A nanobody against a Sulfuracidifex cofactor biosynthesis domain protein

A lysine on a beta strand, flanked by a tyrosine and a glutamate, marked the site where this nanobody was modelled. The target was the dinitrogenase iron-molybdenum cofactor biosynthesis domain-containing protein from Sulfuracidifex. Every structure and every verdict on binding came from a computed prediction, and none was measured.

Target sequence: MICTTVDKDMRIQVFSKGELMILYDPEKKEVVYKEDNVALKSKARRPEATKECIKLKADTILGAHGSFCFPSFMMGRKAGKKLIYADPGTPVFEVKGKEVTISEVLYSSFTAMKERLTEHHT

Starting nanobody: QVQLQESGGGLVQPGGSLRLSCAASGSNVSYYKMGWYRQPPGKQREWVATINVDDTIKYADSVKGRFAISRDNAKNTVYLQMNDLKPEDTAVYYCNAKRLDRESWGQGTQVTVSS

The predicted pose of the binder on its target:
Amino acid sequence: MICTTVDKDMRIQVFSKGELMILYDPEKKEVVYKEDNVALKSKARRPEATKECIKLKADTILGAHGSFCFPSFMMGRKAGKKLIYADPGTPVFEVKGKEVTISEVLYSSFTAMKERLTEHHT
Amino acid sequence: QVQLQESGGGLVQPGGSLRLSCAASGSNVSYYKMGWYRQPPGKQREWVATINVDDTIKYADSVKGRFAISRDNAKNTVYLQMNDLKPEDTAVYYCNAKRLDRESWGQGTQVTVSS
Repeated sequence: MICTTVDKDMRIQVFSKGELMILYDPEKKEVVYKEDNVALKSKARRPEATKECIKLKADTILGAHGSFCFPSFMMGRKAGKKLIYADPGTPVFEVKGKEVTISEVLYSSFTAMKERLTEHHT
Repeated sequence: QVQLQESGGGLVQPGGSLRLSCAASGSNVSYYKMGWYRQPPGKQREWVATINVDDTIKYADSVKGRFAISRDNAKNTVYLQMNDLKPEDTAVYYCNAKRLDRESWGQGTQVTVSS
């Protein structure tokens, strides 16, 4: 089971922006769980989304490029999860995913910092 | 725990139409794989239609082209539009909600197709 965040059209979005959290079965090409992404109400959106995926007992966590900041990466690794990423906007039914690398973690961490510096509350 | 209440059943002549409603409370229908099942008199309960959380819809062969399942998230309600009804569609119709390993059923609504 793959846990990820998507928009309403089931396209992968970064953890800090995806409206919905889902569990996806890639063998059956079927979404088996859907809920509002509660992490969007958190001050630490990427780690909160990762925590929720772990609570859902997914074996794989998929984030759009920019999702795996350092706390999220460490949390997923300590929980024994496979961590993969793909381009934002990719339909979840078509995703292949790449293993999260250190460069992806660095990119995601700087992106998270930039978001926090420019964030306005809703 | 989602709770389900069906309505809209009744007596109708062959060739007629009915629209069943399944009102949900306690949770959002968009989170569930929603389905309609029916139990004809003296027979086992059988599957009719499902709408998945990703909006994929499937029908039993016996109702394909005549029945339409839909979901209205704003009203937290699932519908079954039944057209061109036949006597063999006579059954108690049940709404079902599935989420992972959990399953909830409504109480059922009677549909009778008779002259």

Residues are numbered sequentially along each chain, with no antibody scheme. In the starting model, Tyr31 of the binder's CDR1 lay against target Lys34 and Glu35, and binder Lys33 paired with target Glu30. From CDR2, Asn52, Val53 and Asp54 gathered around target Val31, while Arg99 and Leu100 of CDR3 met target Tyr33. At each step a script made one or two swaps in the parent sequence, meaning the best design so far.

The first step combined Y31S and R99G. Binder Tyr31 had rested on target Lys34 and Glu35, while Arg99 had packed against and hydrogen-bonded to target Tyr33 and formed a salt bridge with Glu35. The prediction for the pair was a setback. No reliable pose emerged, and the loss of either large side chain could have been responsible.

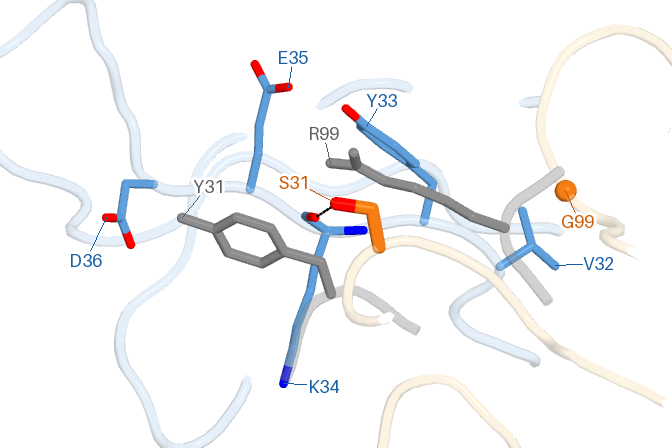
Y31S and R99G beside target Val32 through Asp36, with old side chains in gray, new ones in orange and target residues in blue. Each close-up shows one of several predicted models, with close polar atoms joined by dashes; the text goes by what most predictions agree on, which may be fewer bonds.

D54F replaced a binder aspartate that hydrogen-bonded to the backbone of target Val31 and touched both Val31 and Phe93. With this swap, the binder was predicted to hold the target less tightly. It could not be placed with confidence, but a phenyl ring offers no hydrogen-bonding group, which may have mattered beside exposed backbone.

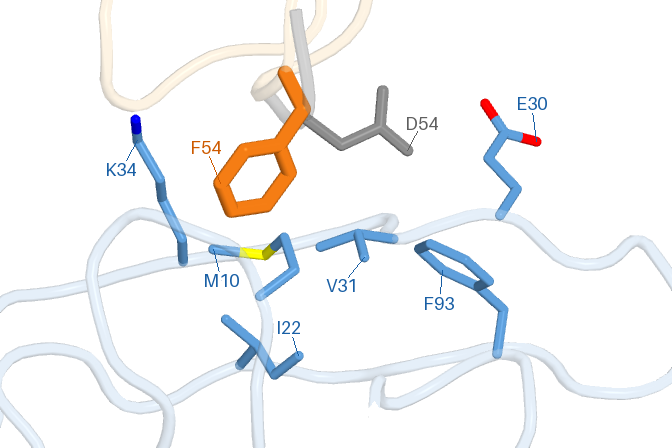
D54F among target Met10, Ile22, Glu30, Val31, Lys34 and Phe93.

Next, D54I and R99M put hydrophobic side chains where the binder had made polar contacts with target Val31, Tyr33 and Glu35. Together they appeared to disfavor binding in the calculation. The pose was uncertain, so lost polar contacts were only a plausible explanation, and neither swap could be singled out.

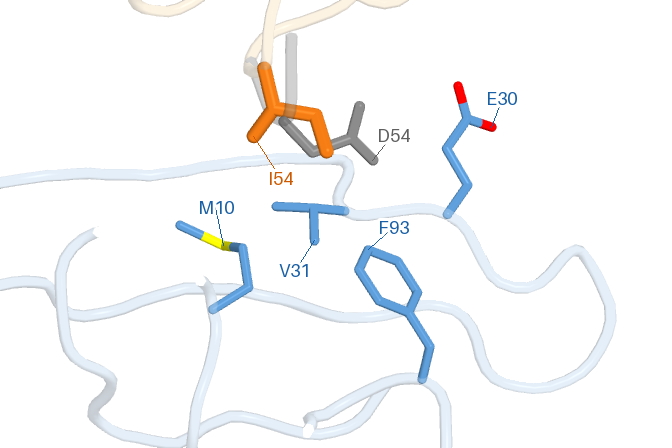
D54I near target Met10, Glu30, Val31 and Phe93.

R99E reversed the charge of the binder arginine that lay on target Tyr33 and paired with Glu35. This was a large predicted setback. The model gave no dependable contacts, though a glutamate would be expected to repel the carboxylate that arginine had attracted.

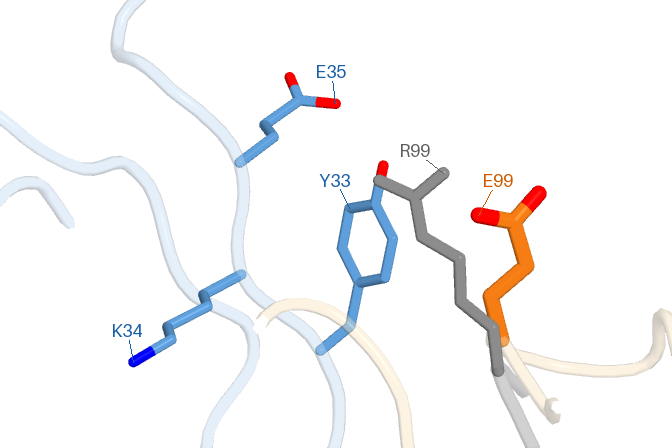
R99E beside target Tyr33, Lys34 and Glu35.

Y31R and R99N then changed both binder residues that met target Glu35, the tyrosine also touching Lys34 and the arginine Tyr33. With both in place, modelled binding was weaker, and the variant found no convincing pose. A positive charge at position 31 apparently could not make up for the ring and the arginine that were removed.

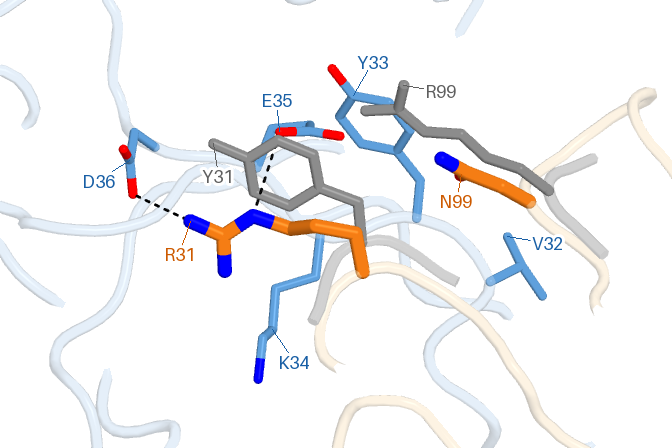
Y31R and R99N along target Val32 through Asp36.

V53M lengthened a CDR2 residue that sat against target Val31 and Lys34 and made a backbone hydrogen bond to Lys34. Taken on its own, it strongly favored predicted binding, and the variant became the parent sequence. Met53 kept that bond and lay along target Val31, Val32, Tyr33 and Lys34, while binder Leu100 gained contact with target Leu23. The flexible, unbranched chain probably followed the strand's surface farther than valine could reach.

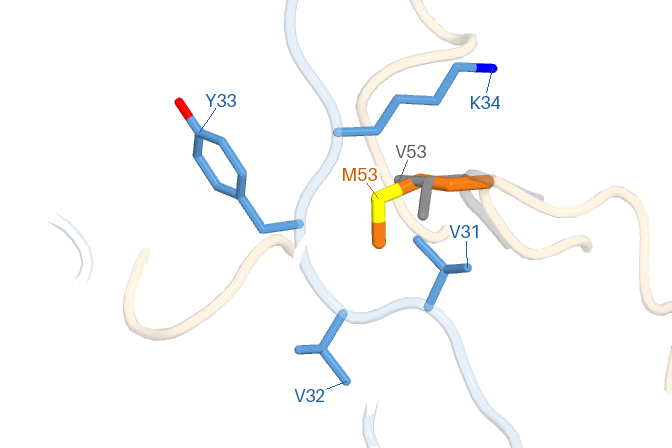
V53M against target Val31, Val32, Tyr33 and Lys34.

S30D and D54Q came together. Binder Ser30 had only grazed target Lys34, and Asp54 still met the Val31 backbone and Phe93. The computed result was an improvement, and both swaps were carried forward. Asp30 made a salt bridge and a backbone hydrogen bond with target Lys34. Gln54 hydrogen-bonded to the backbone of target Lys29 and Val31 and packed against Glu30, Val31 and Phe93. Meanwhile binder Asn52 lost its bond to target Val31, and Leu100 left target Leu23. The gain could have come from the new charge pair, from a longer, neutral amide near acidic Glu30, or from both.

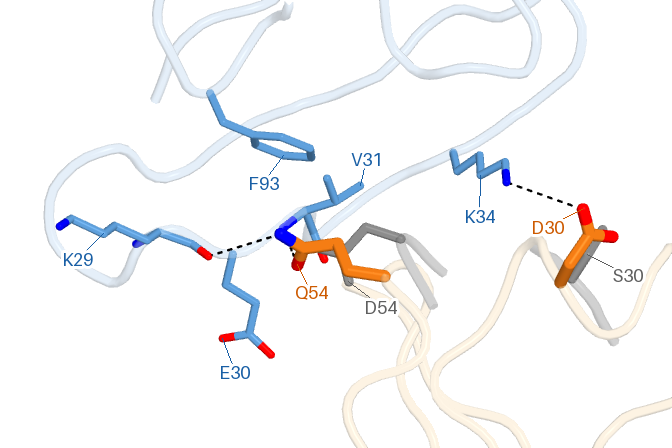
S30D and D54Q with target Lys29, Glu30, Val31, Lys34 and Phe93.

The following step paired K33D with D101N. Binder Lys33 by now only brushed target Glu30, and binder Asp101 rested on target Tyr33. With these swaps, the binder was expected to bind far less tightly. There was no trustworthy pose to inspect. An acid facing Glu30 was a reasonable suspect, but this step alone could not separate the two changes.

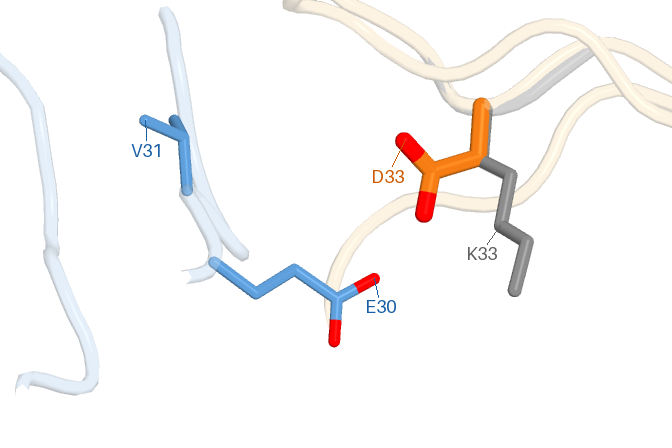
K33D, laid onto the earlier design's pose, near target Glu30 and Val31.

Y31D and Q54V altered CDR1 and CDR2 at once. Binder Tyr31 now touched target Leu20, Lys34, Glu35 and Asp36, hydrogen-bonding to Asp36, while Gln54 held the backbone of target Lys29 and Val31. The combination strongly disfavored modelled binding and left the pose unresolved. It brought an acid toward the target's acids and removed the amide's hydrogen bonds, either of which could have been costly.

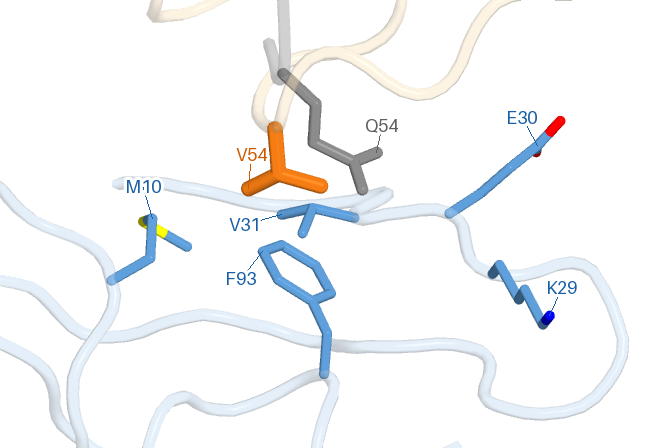
Q54V near target Met10, Lys29, Glu30, Val31 and Phe93.

Y31T and L100V shortened that same tyrosine and the binder leucine that lay on target Val32, with a hydrogen bond between their main chains. The prediction was a large setback, with no well-defined complex. Valine can in principle keep a main-chain bond, so lost side-chain packing at one or both positions seemed a likely cause.

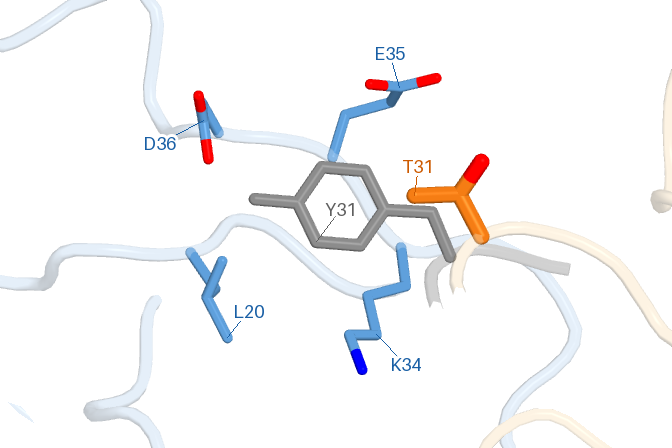
Y31T beside target Leu20, Lys34, Glu35 and Asp36.

Y31A alone removed the binder ring that spanned target Leu20 and Lys34 through Asp36. With alanine there, predicted binding was much weaker. Although no pose could be trusted, the single swap suggested that the interface depended heavily on this side chain.

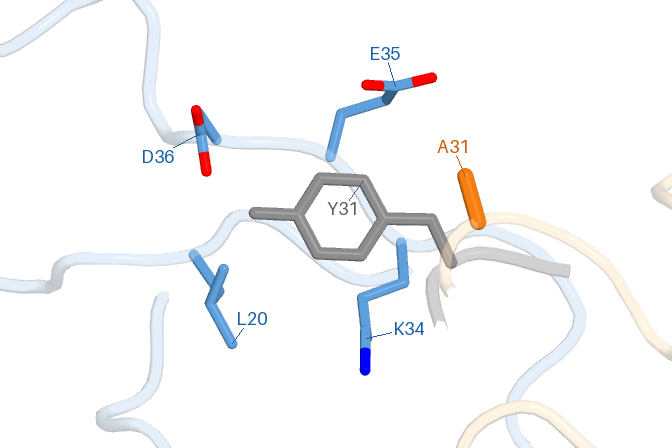
Y31A near target Leu20, Lys34, Glu35 and Asp36.

Y31W offered the same patch a larger ring, without the hydroxyl available to target Asp36. By itself it appeared neutral for computed binding, and the parent sequence kept tyrosine. Trp31 covered target Lys34, Glu35 and Asp36 but lacked the Leu20 contact and the hydrogen bond. Its broader face may have offset those losses.

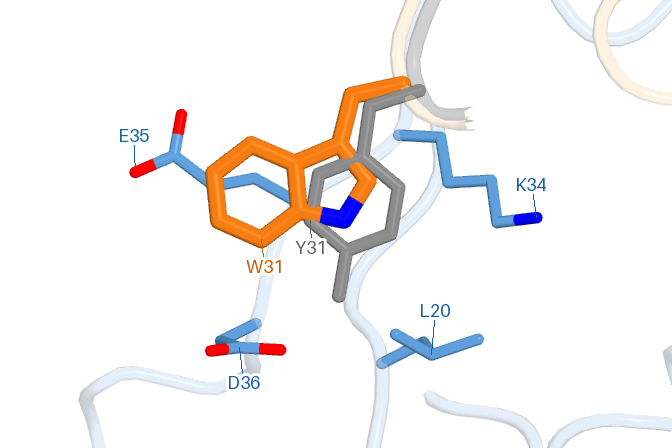
Y31W with target Leu20, Lys34, Glu35 and Asp36.

Q54H exchanged the binder amide that bonded to the backbone of target Lys29 and Val31 for an imidazole. The modelled outcome was a setback. His54 still touched target Val31 and Phe93, but the hydrogen bonds and the Glu30 contact were gone. The rigid ring presumably could not put a donor where glutamine had.

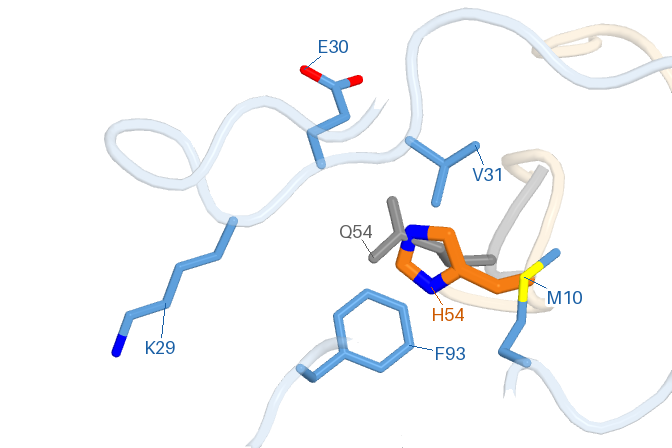
Q54H among target Met10, Lys29, Glu30, Val31 and Phe93.

D101N was then tried alone, neutralizing the CDR3 aspartate that leaned on target Tyr33. With it, the binder was predicted to bind more tightly, and the swap joined the parent sequence. The contacts did not explain this, since Asn101 had no consistent partner and binder Asp30 lost its backbone hydrogen bond to target Lys34. Shedding a negative charge near a strand bearing several acids may have helped. In hindsight, K33D looked the likelier cause of the earlier paired loss.

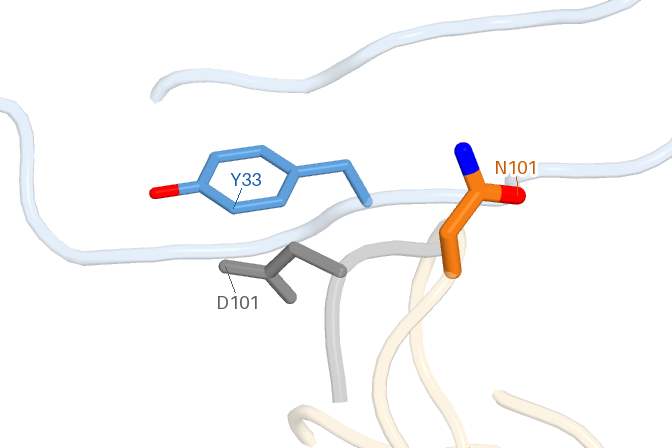
D101N near target Tyr33.

Y31H put a smaller aromatic ring in place of the binder tyrosine, which still reached target Leu20, Lys34, Glu35 and Asp36. Taken alone, it disfavored predicted binding. His31 lay on Lys34 and Glu35 and hydrogen-bonded to Glu35, and binder Asp30 regained its backbone bond to target Lys34. These bonds apparently did not repay the lost reach to Leu20 and Asp36.

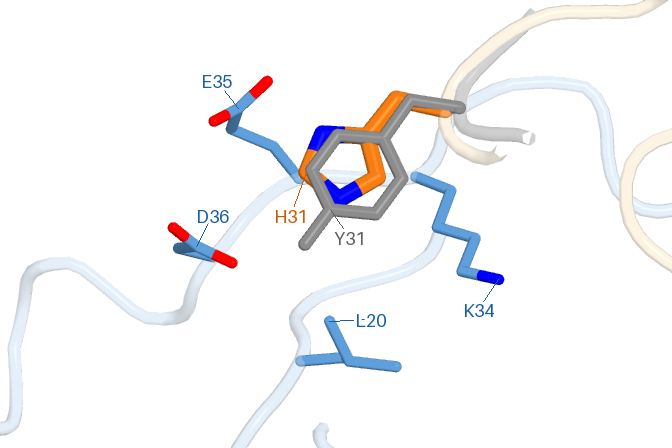
Y31H beside target Leu20, Lys34, Glu35 and Asp36.

Y31L traded the same tyrosine, with its hydrogen bond to target Asp36, for an aliphatic side chain. This was a large setback in the calculation. Leu31 touched only target Lys34 and Glu35, and binder Asp30 recovered its backbone bond to Lys34 but lost the salt bridge. Hydrophobic bulk alone seemed insufficient, and a flat ring may also have helped position the lysine for its charge partner.

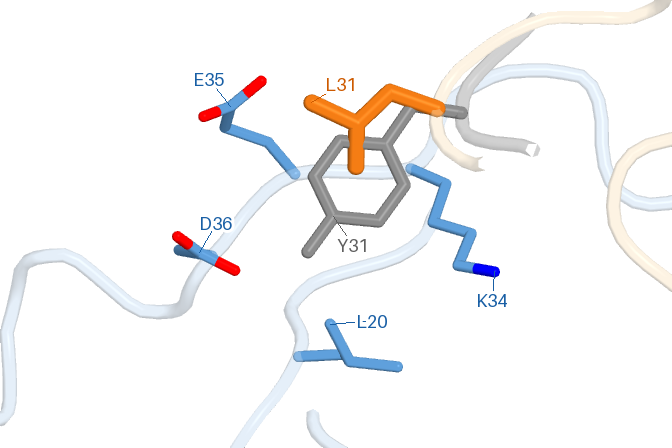
Y31L near target Leu20, Lys34, Glu35 and Asp36.

R99D replaced the binder arginine, which at this point lay on target Tyr33, hydrogen-bonded to the Lys34 backbone and paired with Glu35. With aspartate, the binder was predicted to bind far less tightly. Asp99 made only glancing contact with target Val32 and Tyr33. Like glutamate earlier, it probably lacked both the reach and the charge to engage Glu35.

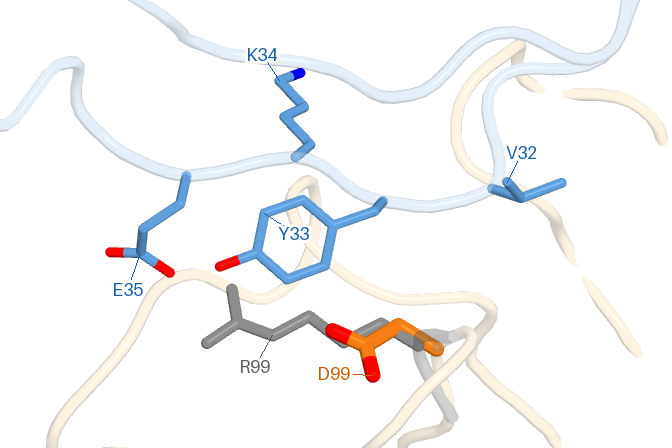
R99D beside target Val32, Tyr33, Lys34 and Glu35.

D30H and R99S changed the binder's salt-bridge partners for target Lys34 and Glu35, respectively. Together they strongly disfavored computed binding. His30 scarcely reached Lys34, and Ser99 only skimmed target Val32 and Tyr33. Binder Leu100 regained target Leu23, while Tyr31 slipped off target Leu20. Losing the charge pairs was the likely cause, though each swap's share was unknown.

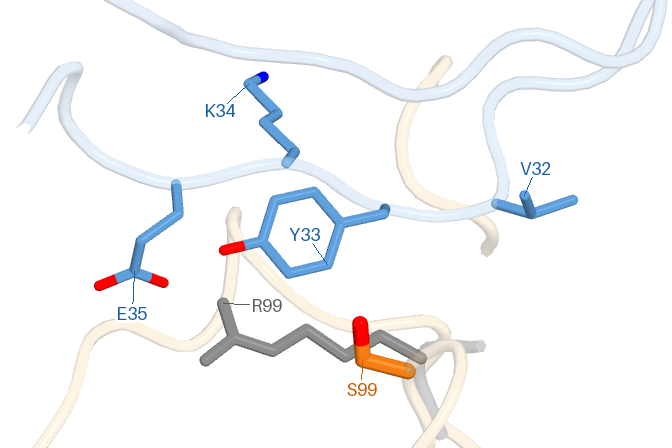
R99S near target Val32, Tyr33, Lys34 and Glu35.

The best design overall carried S30D, V53M, D54Q and D101N. Its predicted binding was far better than that of the starting nanobody, although the modelled interface was only moderately confident.

Final nanobody: QVQLQESGGGLVQPGGSLRLSCAASGSNVDYYKMGWYRQPPGKQREWVATINMQDTIKYADSVKGRFAISRDNAKNTVYLQMNDLKPEDTAVYYCNAKRLNRESWGQGTQVTVSS

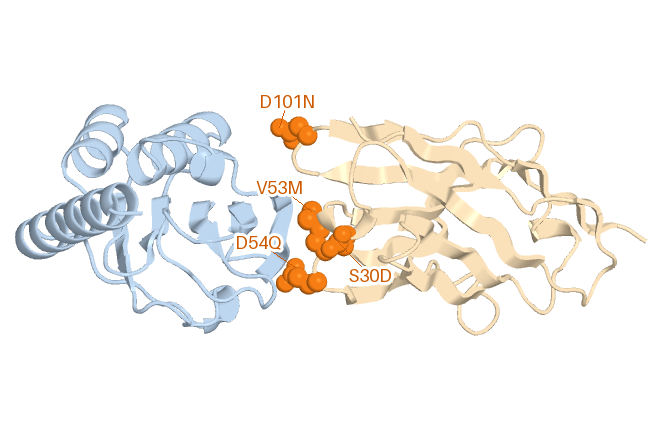
The whole final complex, with the target in pale blue, the binder in pale orange and the side chains that differ from the start as orange spheres.

The predictions favored a binder that followed the target strand from Lys29 to Asp36, engaging its backbone as well as its side chains. In CDR2, they preferred a long, flexible methionine at position 53, lying along target Val31 to Tyr33, and a glutamine at 54 that bonded to the backbone of target Lys29 and Val31 while touching Phe93. In CDR1, position 31 called for a large aromatic ring, tyrosine or tryptophan, over target Lys34 to Asp36. Binder Asp30 supplied a partner for target Lys34, though its benefit was never isolated. In CDR3, the favored arrangement had Arg99 across target Tyr33 and Glu35, Leu100 paired with target Val32, and a neutral asparagine in place of aspartate at 101.

The same predictions argued against smaller or nonaromatic residues at binder position 31, phenylalanine or histidine at 54, and acids at 99 and probably at 33, where they would face the target's glutamates.